The target is a putative short-chain dehydrogenase reductase family protein from Diplodia seriata.

Target sequence: MDVTKAADWKAAIDAAVHKHGHVDILVNNAGTTYKNKPTVDVTEDEWEKVFNVNVKSVFLGSNAFIPSVIERGQGGVMINIASTGATRPRPGLVWYNSTKAAVSNATKGLAAEYGPHGIRVNSVCPLLSGTGLFESFVGLPPTPENMQKFLFNVPMGRLCEPQDVAGACLFLASDDAKFVTGINMEVDGGKCI

Starting binder: MKEYNFIYLDKDTGRAIIVPVAPDADEETKELNLAIAKRLAKYFFGSDKVERISGGWVDEEDL

Here is the predicted structure of the unmutated complex.
């Protein structure tokens, strides 16, 4: 499915409703970036890509998911994968971080608007996960020295891992979070304190 | 093709979950997408099976 295409979102929702009778949980994890660089060197194509993938996908997903959930009248859950860059931006990723701040703010607006329908909307804001993206995000090679410099501001002393995010998503999707809506939940080992 | 976009719930437990991924997502983003999908499926279904709704049957290694 292409998350930047309204028709693909409609087809996905229709298929889920046809097969299962409803849709209950949406996790907006679609995201992309460009390689860390001076802001004035970012191309229009790179700018358009990060806004289309990171922001427009949440817009299209919301338009497809929310009406289906309201029609059923049983409530639902949306979880948006934002970033620590939404609140603690680093040099060299201004527009990527701006897209994630847009997602974090949209999370609050959607929670406020659709809370009366029993729809909970939260974001998860992970720290950089895996060394494969380190150079793209930090702008430095993932040497032990550069890693230690990056981790200096992380109280728990490690990068985020996929299971850290998955655990937060599980909590937010579960009935244990039934009174949690409109938050931007950092999963960052204390980076954003 | 191993693109994981959706979680199927049985009709009796009452939850259907969508976890989309961009077609050009890097491998680490795809791994995160799968980790989220499998964790939720395990909790709600008692199984880490996931199903792609948008194009066909899920591979046995994804079930």
């Amino acid at each position: 499915m292409d998350v930047t295409k309204a028709a693909d979102w409609k087809a996905a929702i229709d298929a889920a409703v046809h097969k299962h009778g409803h849709v209950d949980i949406l996790v907006n994890n679609a995201g992309t970036t460009y390689k860390n660089k001076p802001t004035v060197d970012v191309t229009e194509d790179e700018w358009e890509k990060v806004f289309n993938v990171n922001v427009k996908s949440v817009f299209l997903g919301s338009n497809a998911f929310i009406p289906s959930v309201i029609e059923r009248g049983q409530g639902g859950v949306m979880i948006n994968i934002a970033s620590t860059g939404a609140t603690r931006p680093r040099p060299g990723l201004v527009w990527y971080n701006s897209t994630k701040a847009a997602v974090s703010n949209a999370t609050k607006g959607l929670a406020a608007e659709y809370g009366p329908h029993g729809i909970r909307v939260n974001s998860v804001c992970p720290l950089l996960s895996g060394t494969g993206l380190f150079e793209s995000f930090v702008g430095l090679p993932p040497t032990p020295e550069n890693m230690q410099k990056f981790l200096f501001n992380v109280p728990m002393g490690r990068l985020c891992e996929p299971q850290d995010v998955a655990g937060a998503c599980l909590f937010l999707a579960s009935d244990d979070a039934k009174f949690v809506t409109g938050i931007n939940m950092e999963v960052d080992g204390g980076k954003c304190i | 093709m191993k693109e994981y976009n959706f979680i199927y719930l049985d009709k009796d437990t009452g939850r259907a979950i969508i976890v989309p991924v961009a077609p050009d997502a890097d491998e680490e983003t795809k791994e995160l997408n799968l980790a989220i999908a499998k964790r939720l499926a395990k909790y709600f279904f008692g199984s880490d099976k996931v199903e792609r709704i948008s194009g066909g049957w899920v591979d046995e290694e994804d079930l």

All structures and binding outcomes here are computed, and none has been checked by experiment.

The first step is A22Q, in a binder loop where alanine only grazes the target's V3. The modelled interaction gets stronger. Glutamine lies against the target's D2 and V3, hydrogen bonding to D2 and the backbone of V3, so its length and polar tip probably reach partners that alanine cannot. This becomes the baseline.

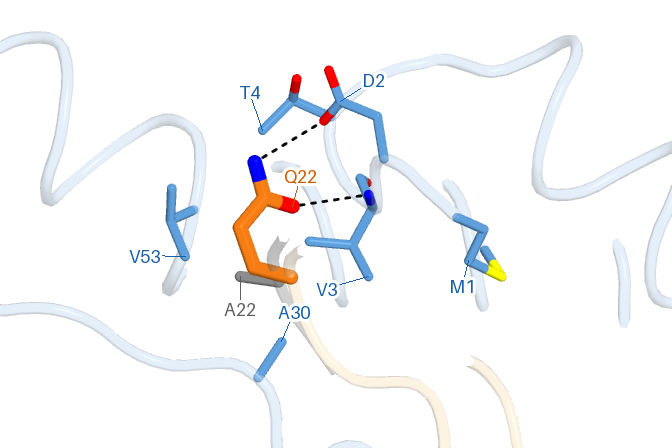
A22Q near the target's D2 and V3, with the old side chain gray, the new one orange and target residues blue. Dashes in these pictures mark polar contacts in a single prediction; the text follows the consensus of the predictions, so the two can differ.

Next is P20K, in the binder's second strand, where proline rests on the target's M1, V3, W9 and L26. Predicted affinity is about the same, and the baseline stands. Lysine keeps M1 and W9, and the backbone now hydrogen bonds with the target's V27, N29 and A30. Proline has no backbone NH, so removing it plausibly helps strand pairing, while lost packing may offset the gain.

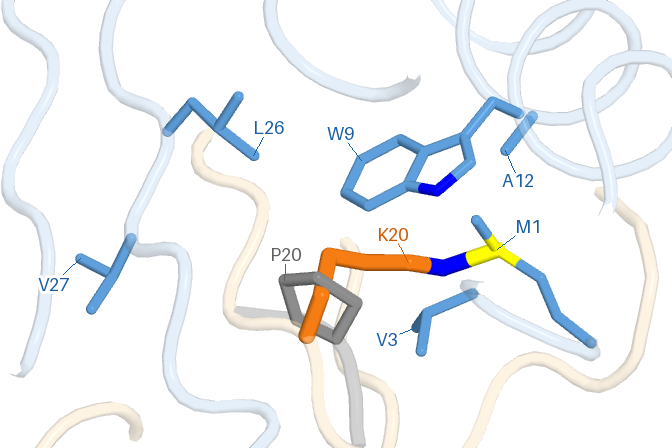
P20K beside the target's M1, V3, W9 and L26.

L9R/P20A replaces the same proline along with a first-strand leucine that touches the target's H20. Computed binding goes up, and both replacements join the baseline. Arginine still touches H20. Alanine sits on the target's W9 and makes the backbone bonds seen with lysine, while the binder's N33 gains a hydrogen bond to the target's N29. A small residue may allow pairing without crowding, though the two replacements share the credit.

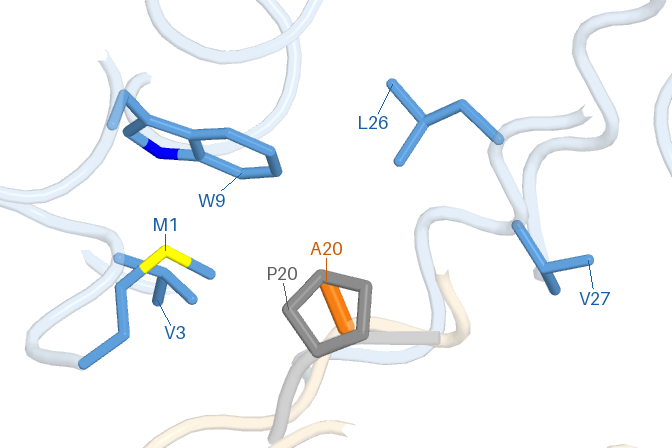
P20A with the target's W9, L26 and V27.

Q22T/D26I/I36V/L40V alters a binder loop and the first helix. In the current baseline, Q22 lies against the target's A30 and V53 and bonds to the backbone of G31, while D26 touches the target's L133. The binder's I36 nestles among the target's V27, I81, A166 and C169, and its L40 meets L170. The predicted effect is strongly negative, and the set is dropped. No reliable binding arrangement emerges. Shortening two hydrophobic helix residues could loosen the fit, but the loop changes may matter too.

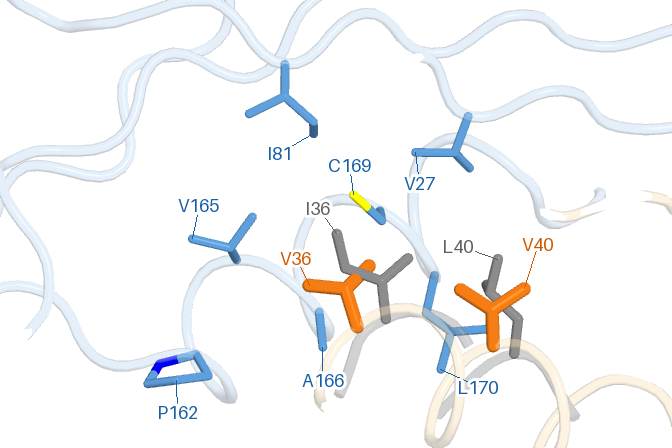
I36V and L40V laid onto the earlier design's pose, near the target's V27, I81, C169 and L170.

In V19A/A20E/E28R/E31N, the outgoing strand residues V19 and A20 touch the target's V27 and W9, respectively. On the binder's helix, E28 lies along the target's G130, G132 and L133, bonding to the G132 backbone, and E31 touches P162. Predicted affinity is much lower, so the baseline stays. Arginine loses the G132 bond, asparagine hardly reaches P162, and glutamate brings a charge against W9. Any of these could contribute, as could the smaller side chain on V27.

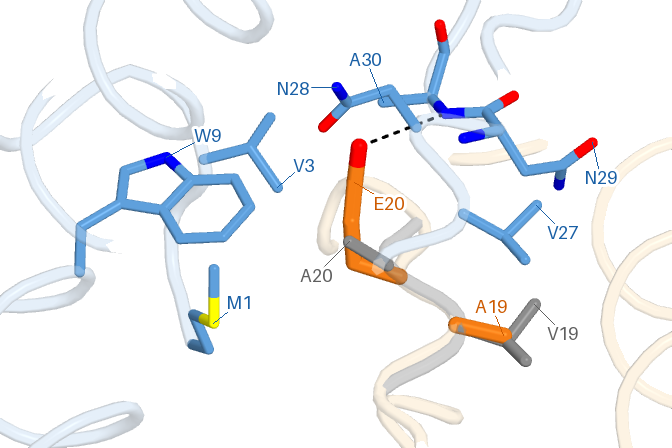
A20E and V19A near the target's W9, V27, N28 and A30.

A20H/R39W puts rings in place of the alanine on the target's W9 and a helix arginine lying across the target's A166 and L170. The modelled interaction gets weaker, and neither is kept. Histidine preserves the strand pairing and adds contacts with the target's V3 and N28. Tryptophan touches the target's Q163 and A166 but leaves L170, and the binder's E31 slips off P162. The extra bulk may unsettle the helix, though either ring could be responsible.

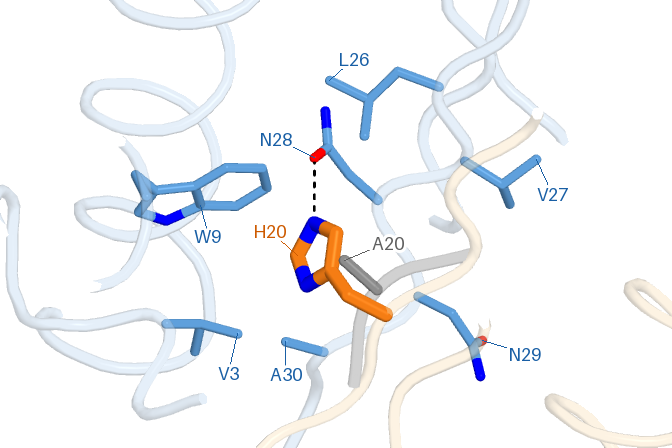
A20H among the target's V3, W9 and N28.

A20G removes the binder's methyl group from against the target's W9. Computed binding goes down, so alanine stays. The backbone bonds survive, but the W9 contact disappears. Pairing alone appears insufficient: the methyl probably supplies useful packing, and glycine also makes a strand more flexible.

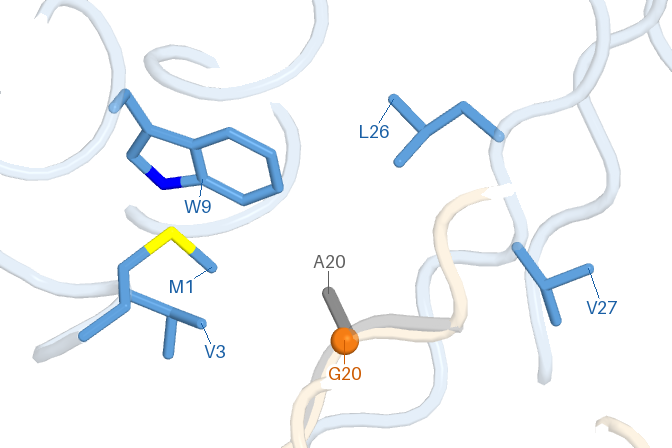
A20G next to the target's W9 and L26.

The next step is I18D/P23R/L32A/Y43F. The binder's I18 packs against the target's V23 and L26 while its backbone pairs with I25 and V27, and the binder's P23 touches D2. On the helix, L32 meets the target's N29, P162 and V165, and Y43 meets L170 and S174. Predicted affinity falls sharply, and the variant is discarded. It has no dependable modelled placement. Burying aspartate among hydrophobic residues is a likely cost, as is trimming L32, but neither is tested alone.

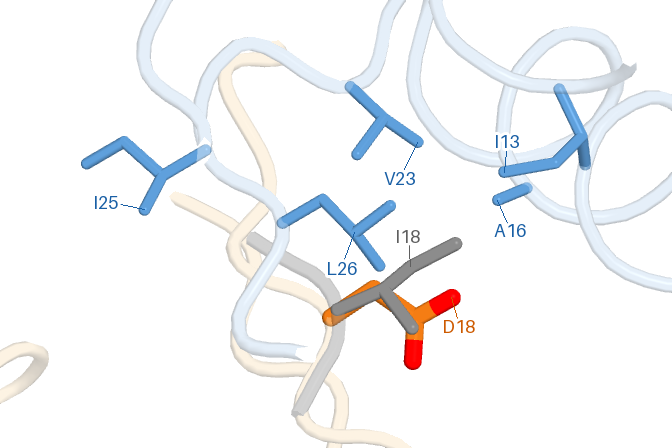
I18D beside the target's V23, I25 and L26.

V21T changes a binder loop valine that only brushes the target's M1, V3, N29 and A30. The predicted effect is neutral, leaving the baseline in place. Threonine makes the same faint contacts, probably because it has a similar branched shape and its hydroxyl finds no target partner.

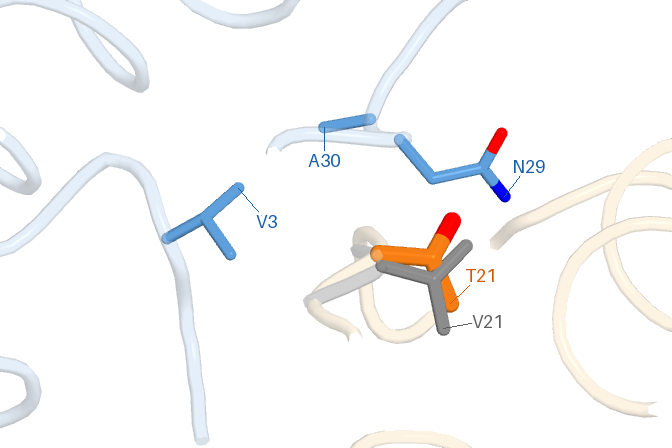
V21T near the target's V3, N29 and A30.

V21P puts proline at that same lightly touching position. The modelled interaction gets weaker, and valine is retained. Proline packs against the target's M1, but the binder's neighboring A20 loses its backbone bonds to the target's N29 and A30. The ring likely restricts the backbone in a way that disrupts the end of the strand pairing.

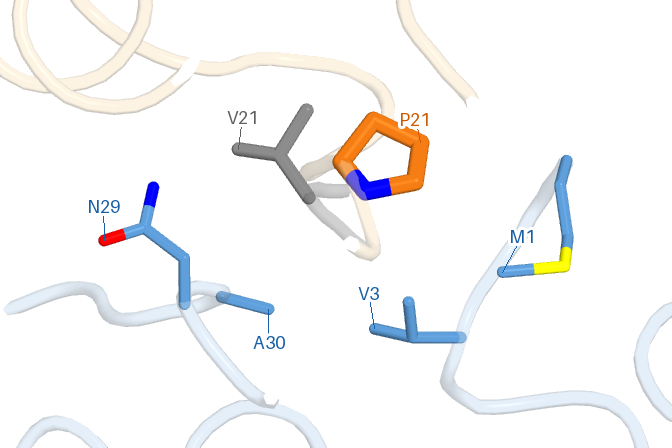
V21P with the target's M1, V3, N29 and A30.

D26L/T29Q/I36D/L40I returns to the binder's D26, on the target's L133, and to I36 and L40, on the hydrophobic patch around the target's C169 and L170. It also replaces T29, which skims the target's N29 and G31. Computed binding goes down steeply, and nothing carries forward. The model finds no convincing way to dock this variant. A charge at the binder's enclosed position 36 is the chemical suspect, although the other replacements cannot be cleared.

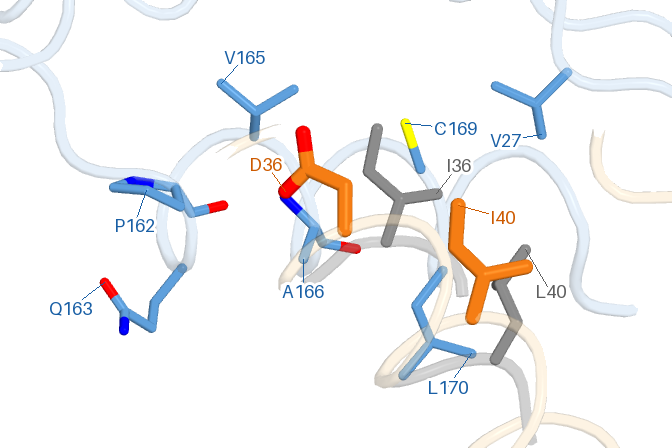
I36D and L40I laid onto the earlier design's pose, by the target's V27, A166, C169 and L170.

N5S shortens a binder loop residue that leans on the target's M1. Predicted affinity hardly moves, and asparagine remains. Serine barely reaches M1, suggesting that this contact contributes little by itself.

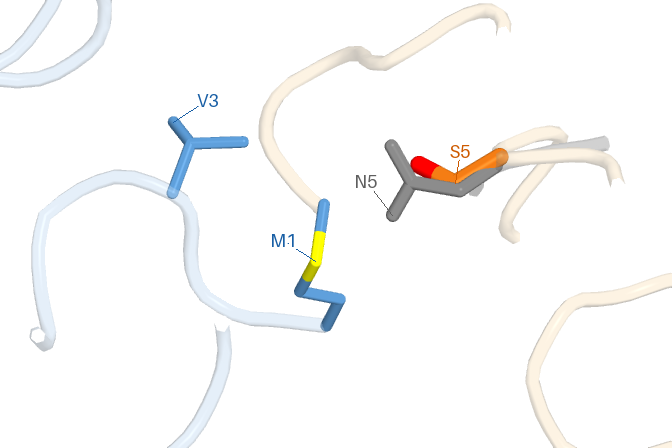
N5S near the target's M1 and V3.

Y43H swaps the binder's helix tyrosine, which covers the target's L170 and S174, for a smaller ring. The modelled interaction holds steady, as does the baseline. Histidine keeps L170 and gives up S174, so L170 may be the more useful contact.

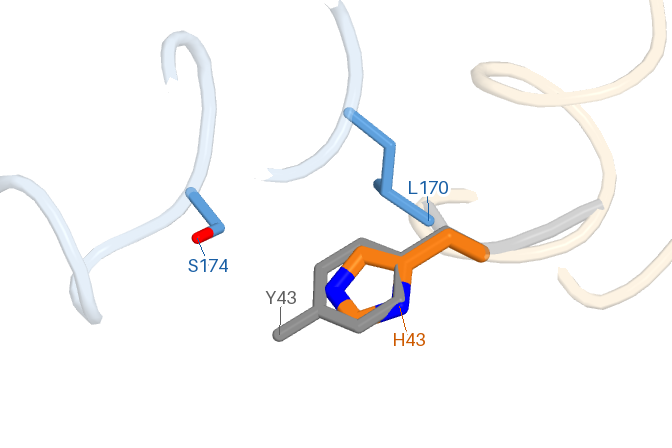
Y43H beside the target's L170 and S174.

E3D shortens a binder loop glutamate that has no consistent target contact. Computed binding is essentially unchanged, and the replacement is not adopted. Aspartate just grazes the target's M1, and the binder's R15 gains a salt bridge to the target's D175, apparently to little effect.

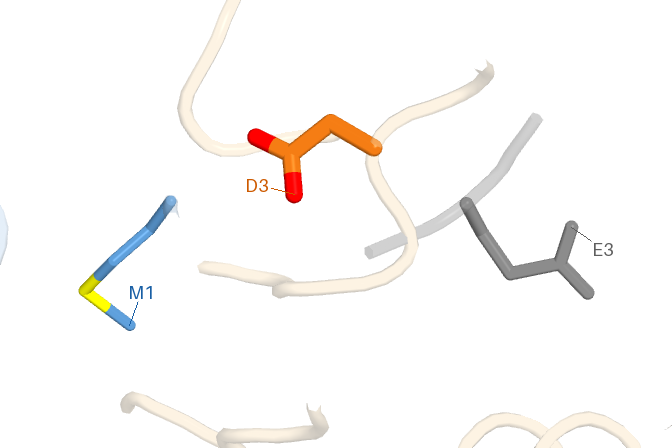
E3D next to the target's M1.

I18L/Q22L replaces the binder's isoleucine on the target's V23 and L26, and the glutamine that touches the target's A30 and V53 and bonds to G31. The predicted effect is heavily negative, so both original residues stay. L18 keeps the strand pairing but loses V23, while L22 keeps its packing but cannot make the G31 bond. The binder's I36 also loses the target's I81. Isoleucine's shape and glutamine's amide may both matter, and this step cannot separate them.

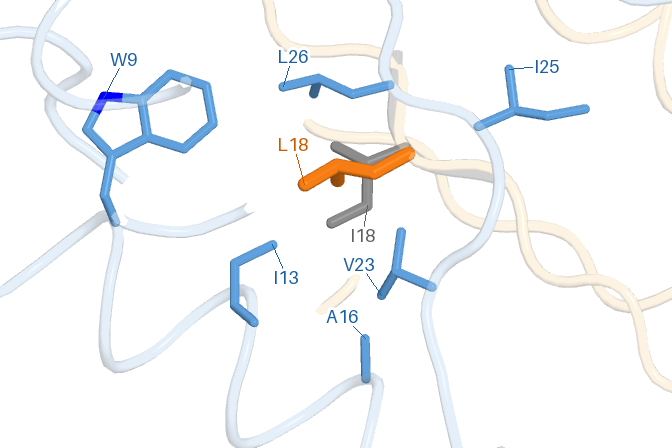
I18L among the target's V23, I25 and L26.

E3D/N5S/R15Q/R52Y combines the two earlier loop replacements with two in the binder's strands. E3 and R52 have no lasting target contact, N5 touches the target's M1, and R15 rests on the target's D24. Predicted affinity is higher, and the set becomes the baseline. D3 and S5 both pack against M1, with D3 bonding to its backbone. Q15 hydrogen bonds to the target's D24 and touches H22, while Y52 makes no steady contact. The binder's R9 trades its contact with the target's H20 for bonds to the backbone of A16 and H18. Since E3D and N5S were each neutral alone, the gain may come from Q15, from Y52 indirectly, or from the combination.

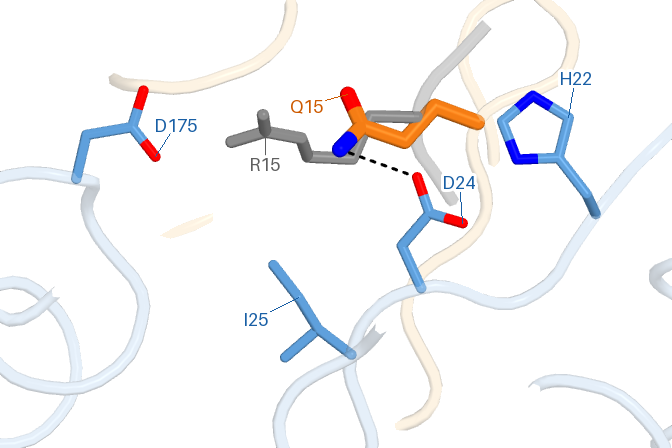
R15Q with the target's H22, D24, I25 and D175.

That design is the best overall. It carries E3D/N5S/L9R/R15Q/P20A/A22Q/R52Y, and its predicted binding is far stronger than that of the starting binder.

Final binder: MKDYSFIYRDKDTGQAIIVAVQPDADEETKELNLAIAKRLAKYFFGSDKVEYISGGWVDEEDL

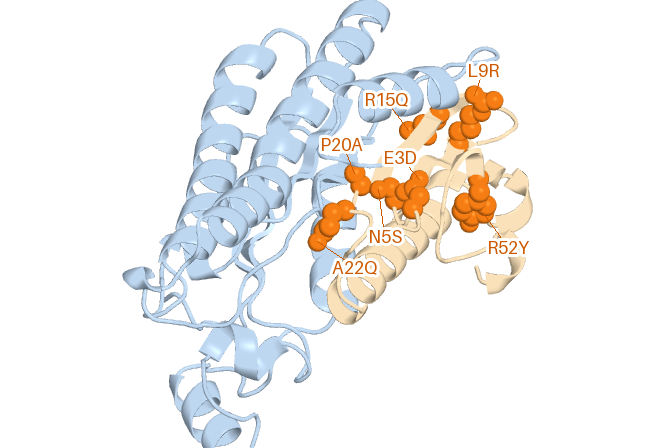
The final complex, with the target pale blue, the binder pale orange and side chains that differ from the start as orange spheres.

The predictions favor a binder whose second strand pairs with the target's backbone from H22 to A30. Along that strand, they favor isoleucine at binder position 18 against the target's V23 and L26, and alanine at 20 against W9. Glutamine suits binder position 22, where it can both pack and hydrogen bond, and also features at 15 in the best design. Glycine at 20 and proline at 21 are best avoided.

The binder's helix carries the other half of the modelled interface. Its hydrophobic L32, I36, L40 and F44 cover the target's P162, V165, C169, L170 and A173, while its E28 bonds to the backbone of the target's G132. Binder position 43 tolerates tyrosine or histidine. Though the evidence comes from combined replacements, the predictions argue for keeping positions 18, 32, 36 and 40 hydrophobic and full-sized, and against burying a charge at 18 or 36.